A methionine near the end of a helix sits in the middle of this site on a Corynebacterium thioesterase, with strands and loops spread around it. The binder is a nanobody, numbered sequentially along its chain. All structures and binding outcomes here are computational predictions, computed rather than measured.

Target sequence: MPFVDNEATGTRFHSTRVNLRWSDFDQFQHVNNAAYLEFSQDARIDFIRDVLTEMDISVPAFIVRWASVDYQKALSSSETQIVVESFMYEIGEKSFKMRQIIRNAQHKVVAVVDTVNVAVDILSGKTRPWTEADIEVINMFMIPVEEEDHSPAAEAKKDAEADTGL

Starting nanobody: EVQLVESGGGLVQPGGSLRLSCAASDYTFSIRRMGWYRQAPGKGREFVAAIPSRTYTLYADSVKGRFTISRDNSKNTVYLQMNSLRAEDTAVYYCAALNIFGPARYYWGQGTQVTVSS

Structure prediction before any mutation:
């Protein structure tokens, strides 16, 4: 079951394993920074597939408009797999925000990836507002932010929002 | 902004039943994720049940099979049917509503007391 229930918060998030490839490592035997975006994408593909196969629900079509990576711990060439935990934490009229926590084999956070994902109409390729049905699907995977989120990615996003005069 | 009013709490004997109601002031209620939490004296607030959509529900393991969350979108109301009540179910029960747009934050009701004792 690729979905994890958190009974303390009444939330559900997606968890998948991503295999590291030889090409993910740089000349210093560290995972290159850009590879984390590929891990993020692989996990989003797994999420869409798993929601369809395990729940018979189609995730509404979206594209990534913005991404950030907060690098917290290096992965070494001895690592063969990582775990990506994916959840949604904010929804706009045409978008949702996804946070992905990437963990090593010891379950330590190595990176946090945030994406802004924008609704698209498959036929036209244009952005669109969510329908009520789309919002219901997104809400199944929302994790409420009960208290202030103090992760590095959350602090970086607060700083970016402050720059816009929020 | 959403205002939530819980009702239906009370005193009940072990093995009894209660039905909690939460009326919401929300014209977009049908797509809003709703839930129930509870807080026993001296303890933190804990999750009981959530209804993120018309067809999808979540339950804490401690209440699975005994409690049922449901919603009536025509009345902007969410319900918690509590059966086979136990002393450890004694708590203040809070209705929670997730905001629809923006950060995923809850609006909370004032709470309704459920007491299970012989």
């Amino acid at each position: 079951m690729p979905f994890v229930d958190n009974e303390a918060t009444g939330t559900r998030f997606h968890s998948t394993r991503v295999n590291l490839r030889w090409s993910d490592f740089d000349q210093f035997q560290h995972v290159n920074n850009a590879a984390y975006l590929e891990f993020s994408q692989d996990a989003r593909i797994d999420f869409i597939r798993d929601v369809l196969t395990e729940m018979d629900i189609s995730v509404p079509a979206f594209i990534v408009r913005w991404a950030s990576v907060d690098y917290q711990k290096a992965l070494s060439s001895s690592e063969t797999q990582i775990v990506v935990e994916s959840f949604m934490y904010e929804i706009g009229e045409k978008s949702f925000k996804m946070r992905q926590i990437i963990r090593n084999a010891q379950h330590k956070v190595v990176a946090v990836v945030d994406t802004v994902n924008v609704a698209v109409d498959i036929l036209s390729g244009k952005t669109r507002p969510w329908t009520e049905a789309d919002i219901e699907v997104i809400n199944m995977f929302m994790i409420p932010v009960e208290e202030e989120d103090h992760s590095p990615a959350a602090e970086a996003k607060k700083d970016a929002e402050a720059d816009t005069g929020l | 902004e959403v205002q939530l009013v819980e009702s239906g709490g009370g005193l009940v004997q072990p093995g009894g039943s209660l039905r909690l109601s939460c009326a919401a002031s929300d014209y977009t209620f049908s797509i809003r994720r709703m839930g129930w939490y509870r807080q026993a004296p001296g303890k933190g607030r804990e999750f009981v049940a959530a209804i993120p959509s018309r067809t999808y529900t979540l339950y804490a393991d401690s209440v699975k099979g005994r409690f049922t969350i449901s919603r009536d979108n025509s009345k902007n109301t969410v319900y918690l049917q509590m059966n086979s009540l136990r002393a450890e179910d004694t708590a203040v029960y809070y209705c929670a509503a997730l905001n629809i747009f923006g950060p995923a934050r809850y609006y909370w009701g004032q709470g309704t007391q459920v007491t299970v004792s012989s």

In the starting model, the binder's CDR1 and CDR2 meet the target helix carrying Glu136 and Met140. CDR3 lies along the target's Tyr89 to Glu93 and reaches Pro144, while framework residues cover the target's Glu7 to Gly10. Each mutant is built on the running best and compared with it.

## Position 29

What happens when a CDR1 phenylalanine becomes serine? F29S is strongly disfavored by the calculation. Phe29 has no lasting contact with the target, yet the mutant yields no reliable complex. The ring may support CDR1 from within the nanobody.

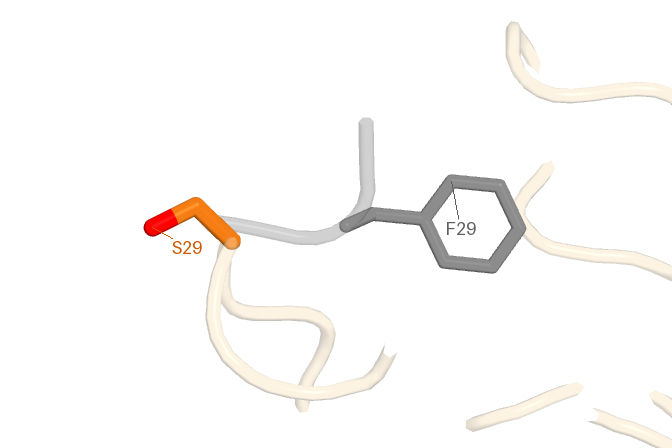
F29S, with no target residue near enough to draw; close-ups show old side chains in gray, new ones in orange and target residues in blue. In every panel, a dashed line is a polar contact in that particular model; the text goes by what most predictions agree on, which may be fewer bonds.

## Position 101

What does removing a CDR3 ring do? F101G is predicted to weaken binding. Phe101 rests against the target's Ile91, Gly92, Glu93 and Ile135, whereas glycine offers only a backbone hydrogen bond to Ile91. That seems a poor exchange for covering two greasy isoleucines.

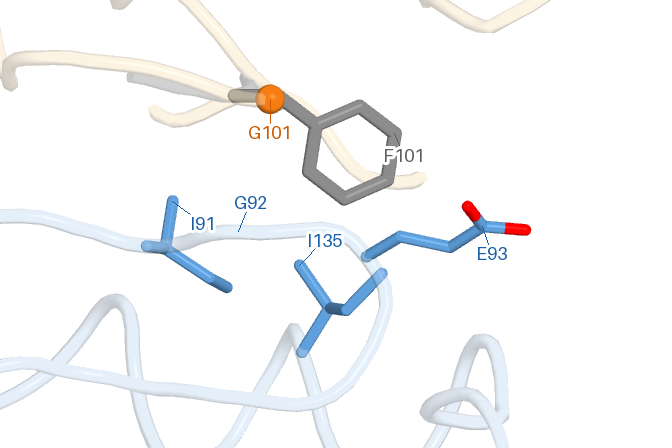
F101G with target Ile91, Gly92, Glu93 and Ile135.

## Position 106

How does tryptophan compare with tyrosine late in CDR3? The predicted effect of Y106W is sharply negative. Tyr106 lies against the target's Pro144, a common pairing of rings, but with tryptophan the binder cannot be placed confidently. The larger ring may not fit.

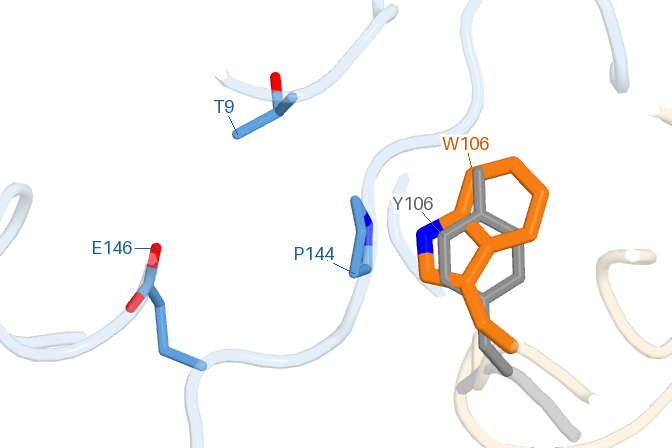
Y106W with target Thr9, Pro144 and Glu146.

## Position 102

How does valine fare in place of the CDR3 glycine? G102V is a much poorer predicted binder. Gly102 hydrogen-bonds backbone to backbone with the target's Ile91, and the mutant has no dependable pose. A branched side chain may hinder that close approach.

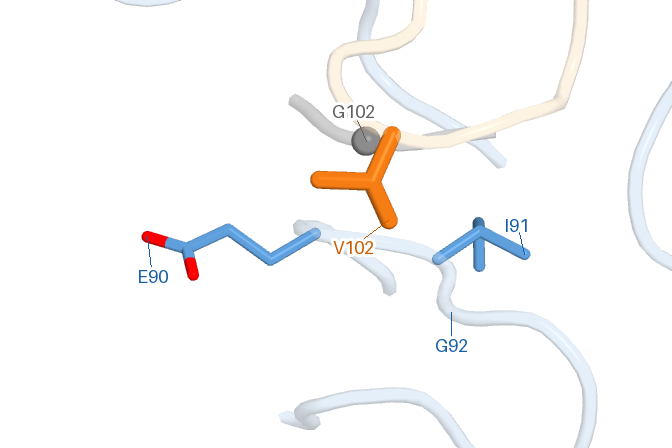
G102V with target Glu90, Ile91 and Gly92.

## Position 102 with proline

And proline at the same spot? G102P is predicted to be very harmful. No convincing complex emerges to replace the one in which Gly102 pairs with the target's Ile91. Proline restricts the backbone and lacks an amide hydrogen, either of which could upset the pairing.

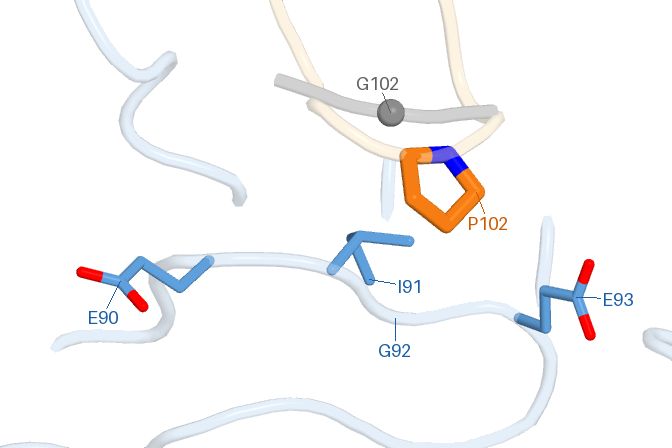
G102P with target Glu90 to Glu93.

## Position 104

What comes of a long, charged side chain in CDR3? A104R is disfavored by the calculation. Ala104 touches the target's Met142 and Pro144 and makes backbone hydrogen bonds to Tyr89 and Val145. Arginine adds packing against Tyr89, Glu90 and Ile143 but loses the Tyr89 bond, which may matter more.

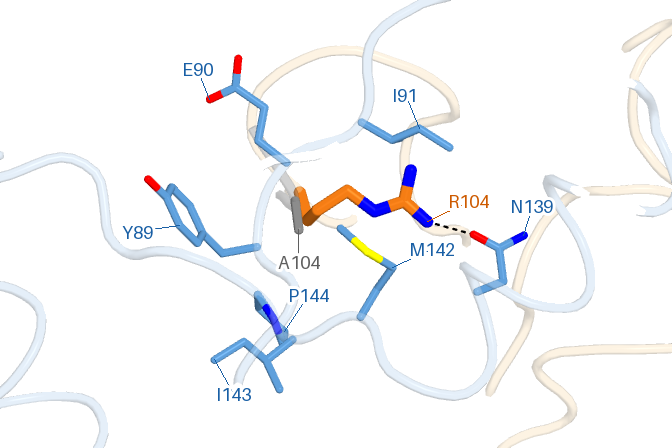
A104R with target Tyr89 to Ile91, Asn139 and Met142 to Pro144.

## Position 100

Does it matter where a CDR3 side chain branches? I100L is a better predicted binder and becomes the running best. Both residues only graze the target's Ile91. Far away, the binder's Asp61 gains a backbone hydrogen bond to the target's Glu7, but the contacts offer no clear explanation.

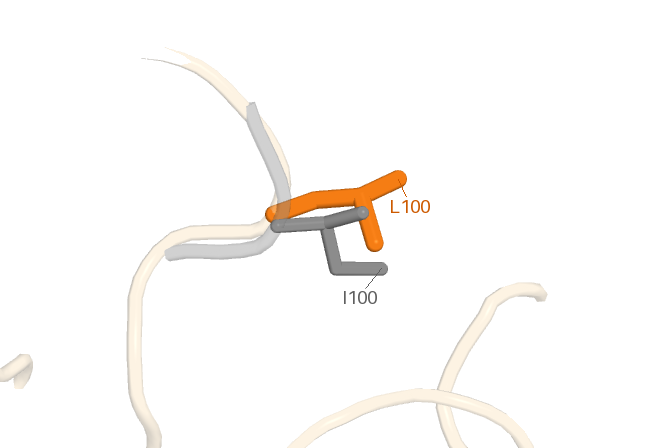
I100L, with no target residue near enough to draw.

## Position 52

What if a CDR2 proline becomes phenylalanine? P52F is predicted to strengthen binding and is carried forward. Both residues lie against the target's Met140, and an aromatic ring plausibly covers its sulfur-bearing side chain better.

The surroundings shift too. The binder's Arg33 trades a hydrogen bond to the target's Gly10 backbone for one to Met142, and its Tyr56 and Leu58 reach the target's Asp5. The binder's Ile31 loses its bond to Asn139, and Tyr56 leaves the target's Met55.

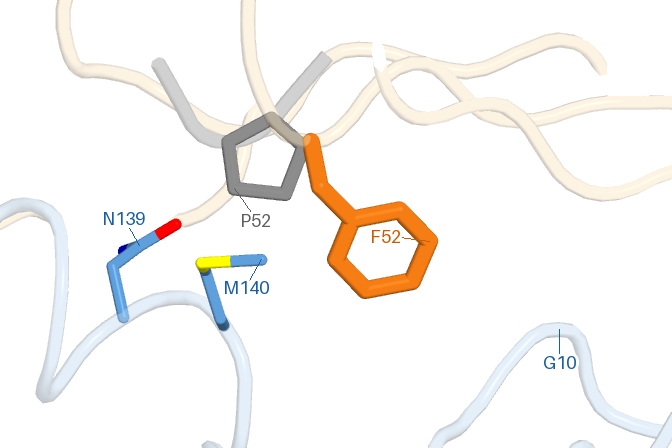
P52F with target Gly10, Asn139 and Met140.

## Position 53

How does arginine fare in place of a CDR2 serine? S53R is heavily disfavored by the calculation. Ser53 only brushes the target's Glu136, while arginine forms a salt bridge with it, so the contacts do not explain the loss. Bulk beside the binder's Arg54, already paired with that glutamate, could be the problem.

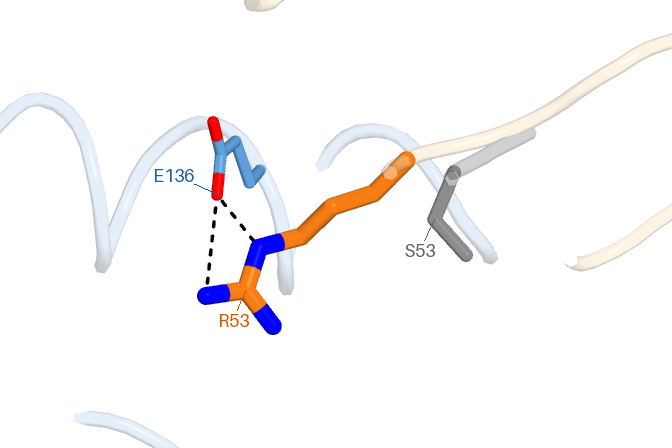
S53R with target Glu136.

## Position 58

What does swapping leucine for isoleucine do in CDR2? The predicted effect of L58I is positive, and it joins the running best. Leucine touches the target's Asp5 and Gly10, and isoleucine adds Glu7 and Thr11, suggesting that earlier branching suits this surface. The binder's Ser53 also gains a hydrogen bond to Glu136, and its Tyr56 now packs against Asp5.

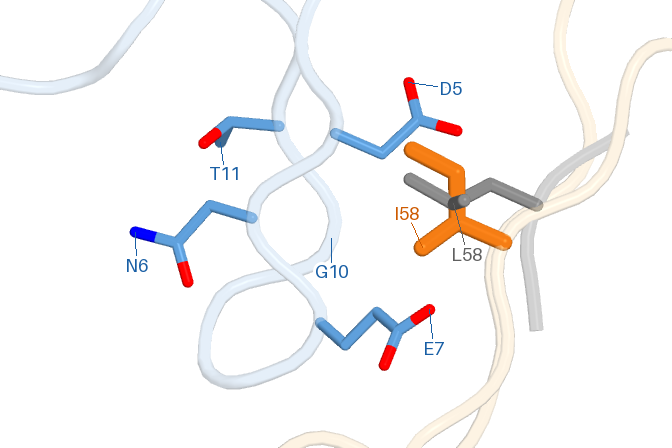
L58I with target Asp5, Asn6, Glu7, Gly10 and Thr11.

## Position 53 with phenylalanine

What about an aromatic ring at 53? S53F is a poorer predicted binder. The ring meets the target's Ile57, Glu136 and Met140 but gives up serine's hydrogen bond to Glu136. The binder's Arg54 also loses its salt bridge and its contact with Met140. As with arginine, size may be the trouble.

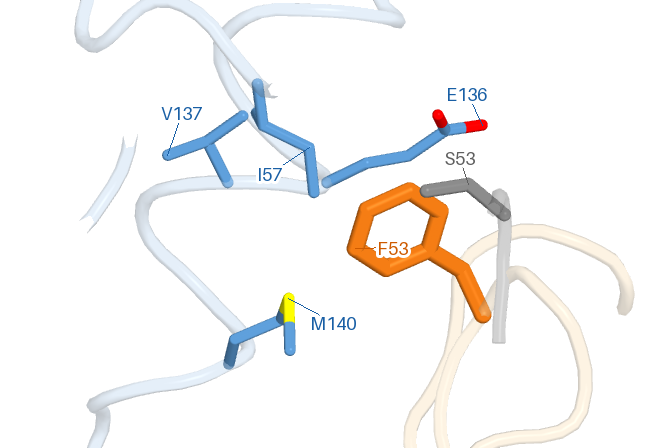
S53F with target Ile57, Glu136, Val137 and Met140.

## Position 102 with isoleucine

How does isoleucine at 102 fare in the current design? G102I is predicted to weaken binding. It touches the target's Gly92 and Glu93, but glycine's backbone bond to Ile91 is gone, and the binder's Phe101 comes off Ile91 too. Contacts gained elsewhere apparently do not compensate.

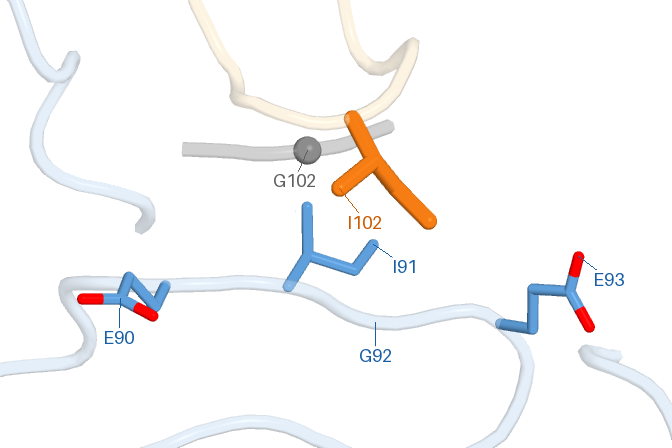
G102I with target Glu90 to Glu93.

## Position 98

What does a charge do at the base of CDR3? L98K is predicted to be very harmful. Leu98 only lightly touches the target's Asn139 and Met142, yet lysine leaves no trustworthy pose. Partly burying a charge near the methionine may be costly.

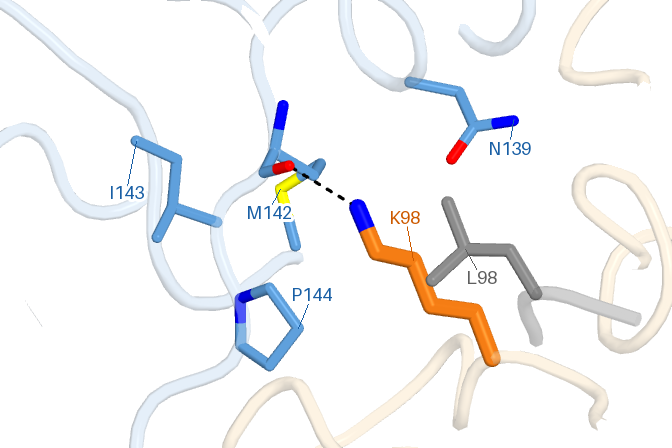
L98K with target Asn139, Met142, Ile143 and Pro144.

## Position 58 with histidine

How does a polar ring compare at 58? The predicted effect of I58H is negative. Histidine keeps only the target's Asp5, dropping Glu7, Gly10 and Thr11. Among other shifts, the binder's Phe47 stops packing on Glu7 and Ala8. A flat ring seems to fill this space less well than either aliphatic residue.

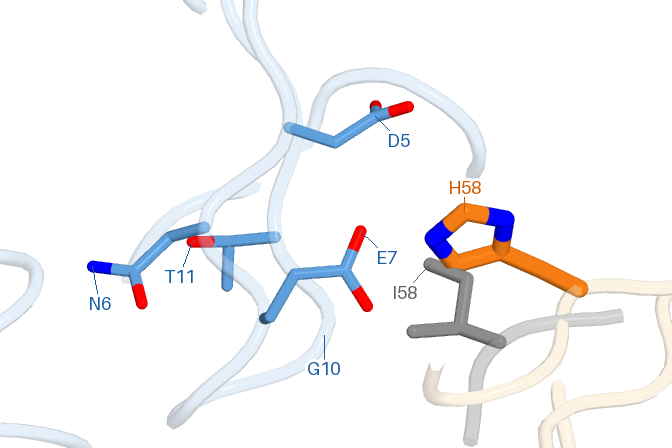
I58H with target Asp5, Asn6, Glu7, Gly10 and Thr11.

## Position 106 with glutamate

What happens with an acid at 106? Y106E is disfavored by the calculation. Tyrosine's contact with the target's Pro144 disappears, and glutamate finds no stable partner. The binder's Arg33 also moves from the backbone of Asn139, Met140 and Met142 to that of Thr9 and Gly10. Taken with tryptophan, this suggests that tyrosine's particular shape matters.

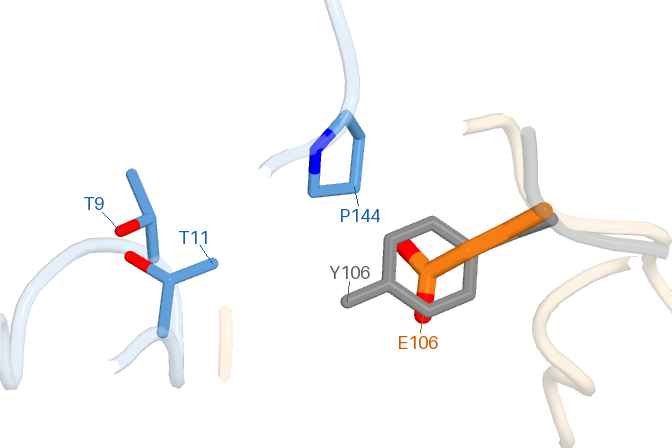
Y106E with target Thr9, Thr11 and Pro144.

## Position 102 with leucine

Does leucine behave differently at 102? G102L is a poorer predicted binder than the running best. It packs against the target's Ile91 and Gly92 but forfeits the backbone bond to Ile91, amid gains and losses elsewhere. Every replacement tried here points to glycine's small size or backbone freedom as the useful feature.

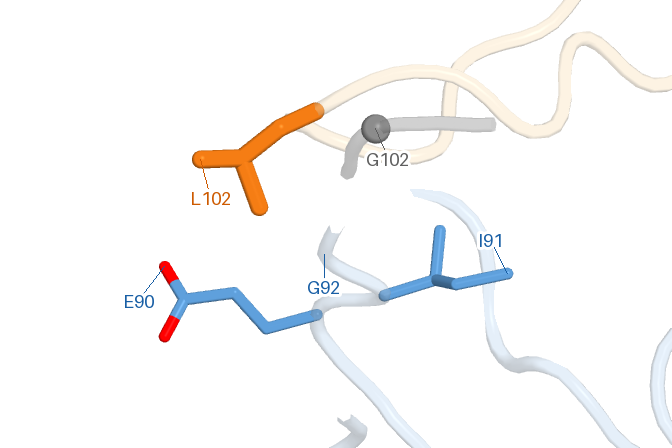
G102L with target Glu90, Ile91 and Gly92.

## Position 28

What is one methyl group in CDR1 worth? The predicted effect of T28S is about neutral, and the running best keeps threonine. Both residues just skim the target's Glu132, so the methyl probably contributes little.

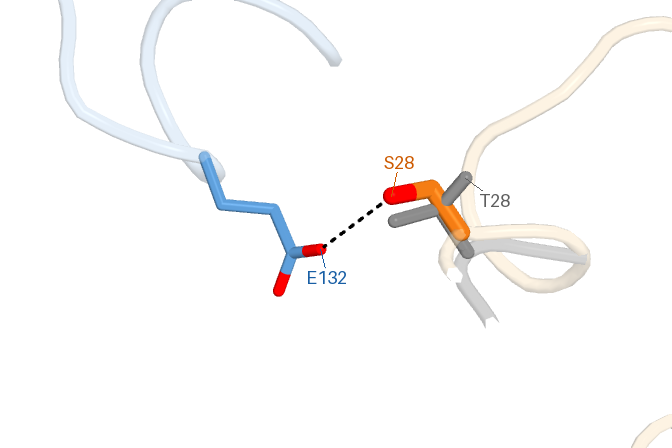
T28S with target Glu132.

## Position 33

How does leucine compare with the CDR1 arginine? R33L is predicted to weaken binding greatly. Arg33 hydrogen-bonds to the backbone of the target's Asn139, Met140 and Met142, where the helix ends and carbonyl oxygens are typically exposed. Leucine's side chain cannot donate such bonds, which likely explains why no reliable complex forms.

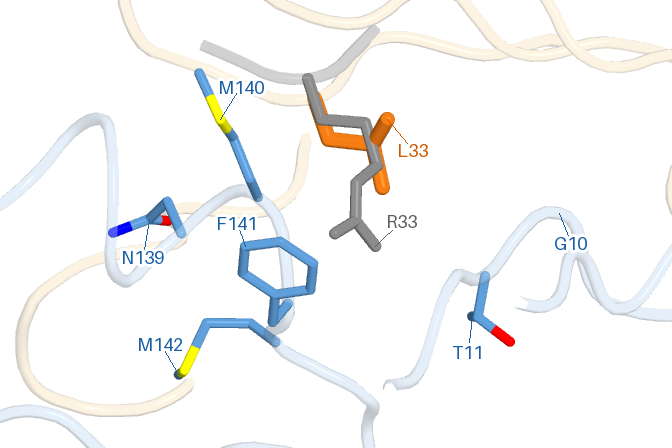
R33L laid onto the earlier design's pose, with target Gly10, Thr11 and Asn139 to Met142.

## What this target wants

The best design overall is P52F/L58I/I100L, a far better predicted binder than the start, with a confidently modelled interface.

Its sequence: EVQLVESGGGLVQPGGSLRLSCAASDYTFSIRRMGWYRQAPGKGREFVAAIFSRTYTIYADSVKGRFTISRDNSKNTVYLQMNSLRAEDTAVYYCAALNLFGPARYYWGQGTQVTVSS

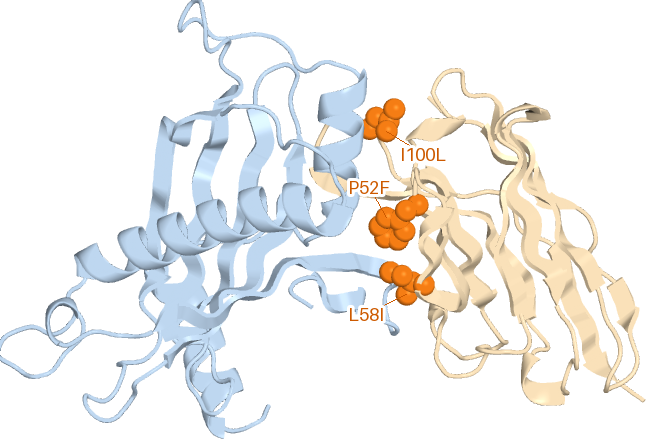
The final complex, with the target pale blue, the binder pale orange and the side chains that differ from the start as orange spheres.

Along the target's helix, the predictions favor arginine at binder position 33 to bond with the backbone, phenylalanine at 52 against Met140, and a small serine at 53 that leaves Arg54 paired with Glu136. Near the target's N-terminus, they favor isoleucine at 58.

In CDR3, they favor Phe101 over the target's Ile91 and Ile135, Gly102 and Ala104 for backbone pairing with Ile91 and Tyr89, and Tyr106 against Pro144. Leucine is preferred at 100, for unclear reasons.

The calculations argue against bulk at binder positions 53, 102 and 104, lysine at 98, and replacing Phe29 with serine, even though it makes no steady target contact. Added packing or a new salt bridge is no guarantee of a better predicted binder, especially where an existing hydrogen bond is lost.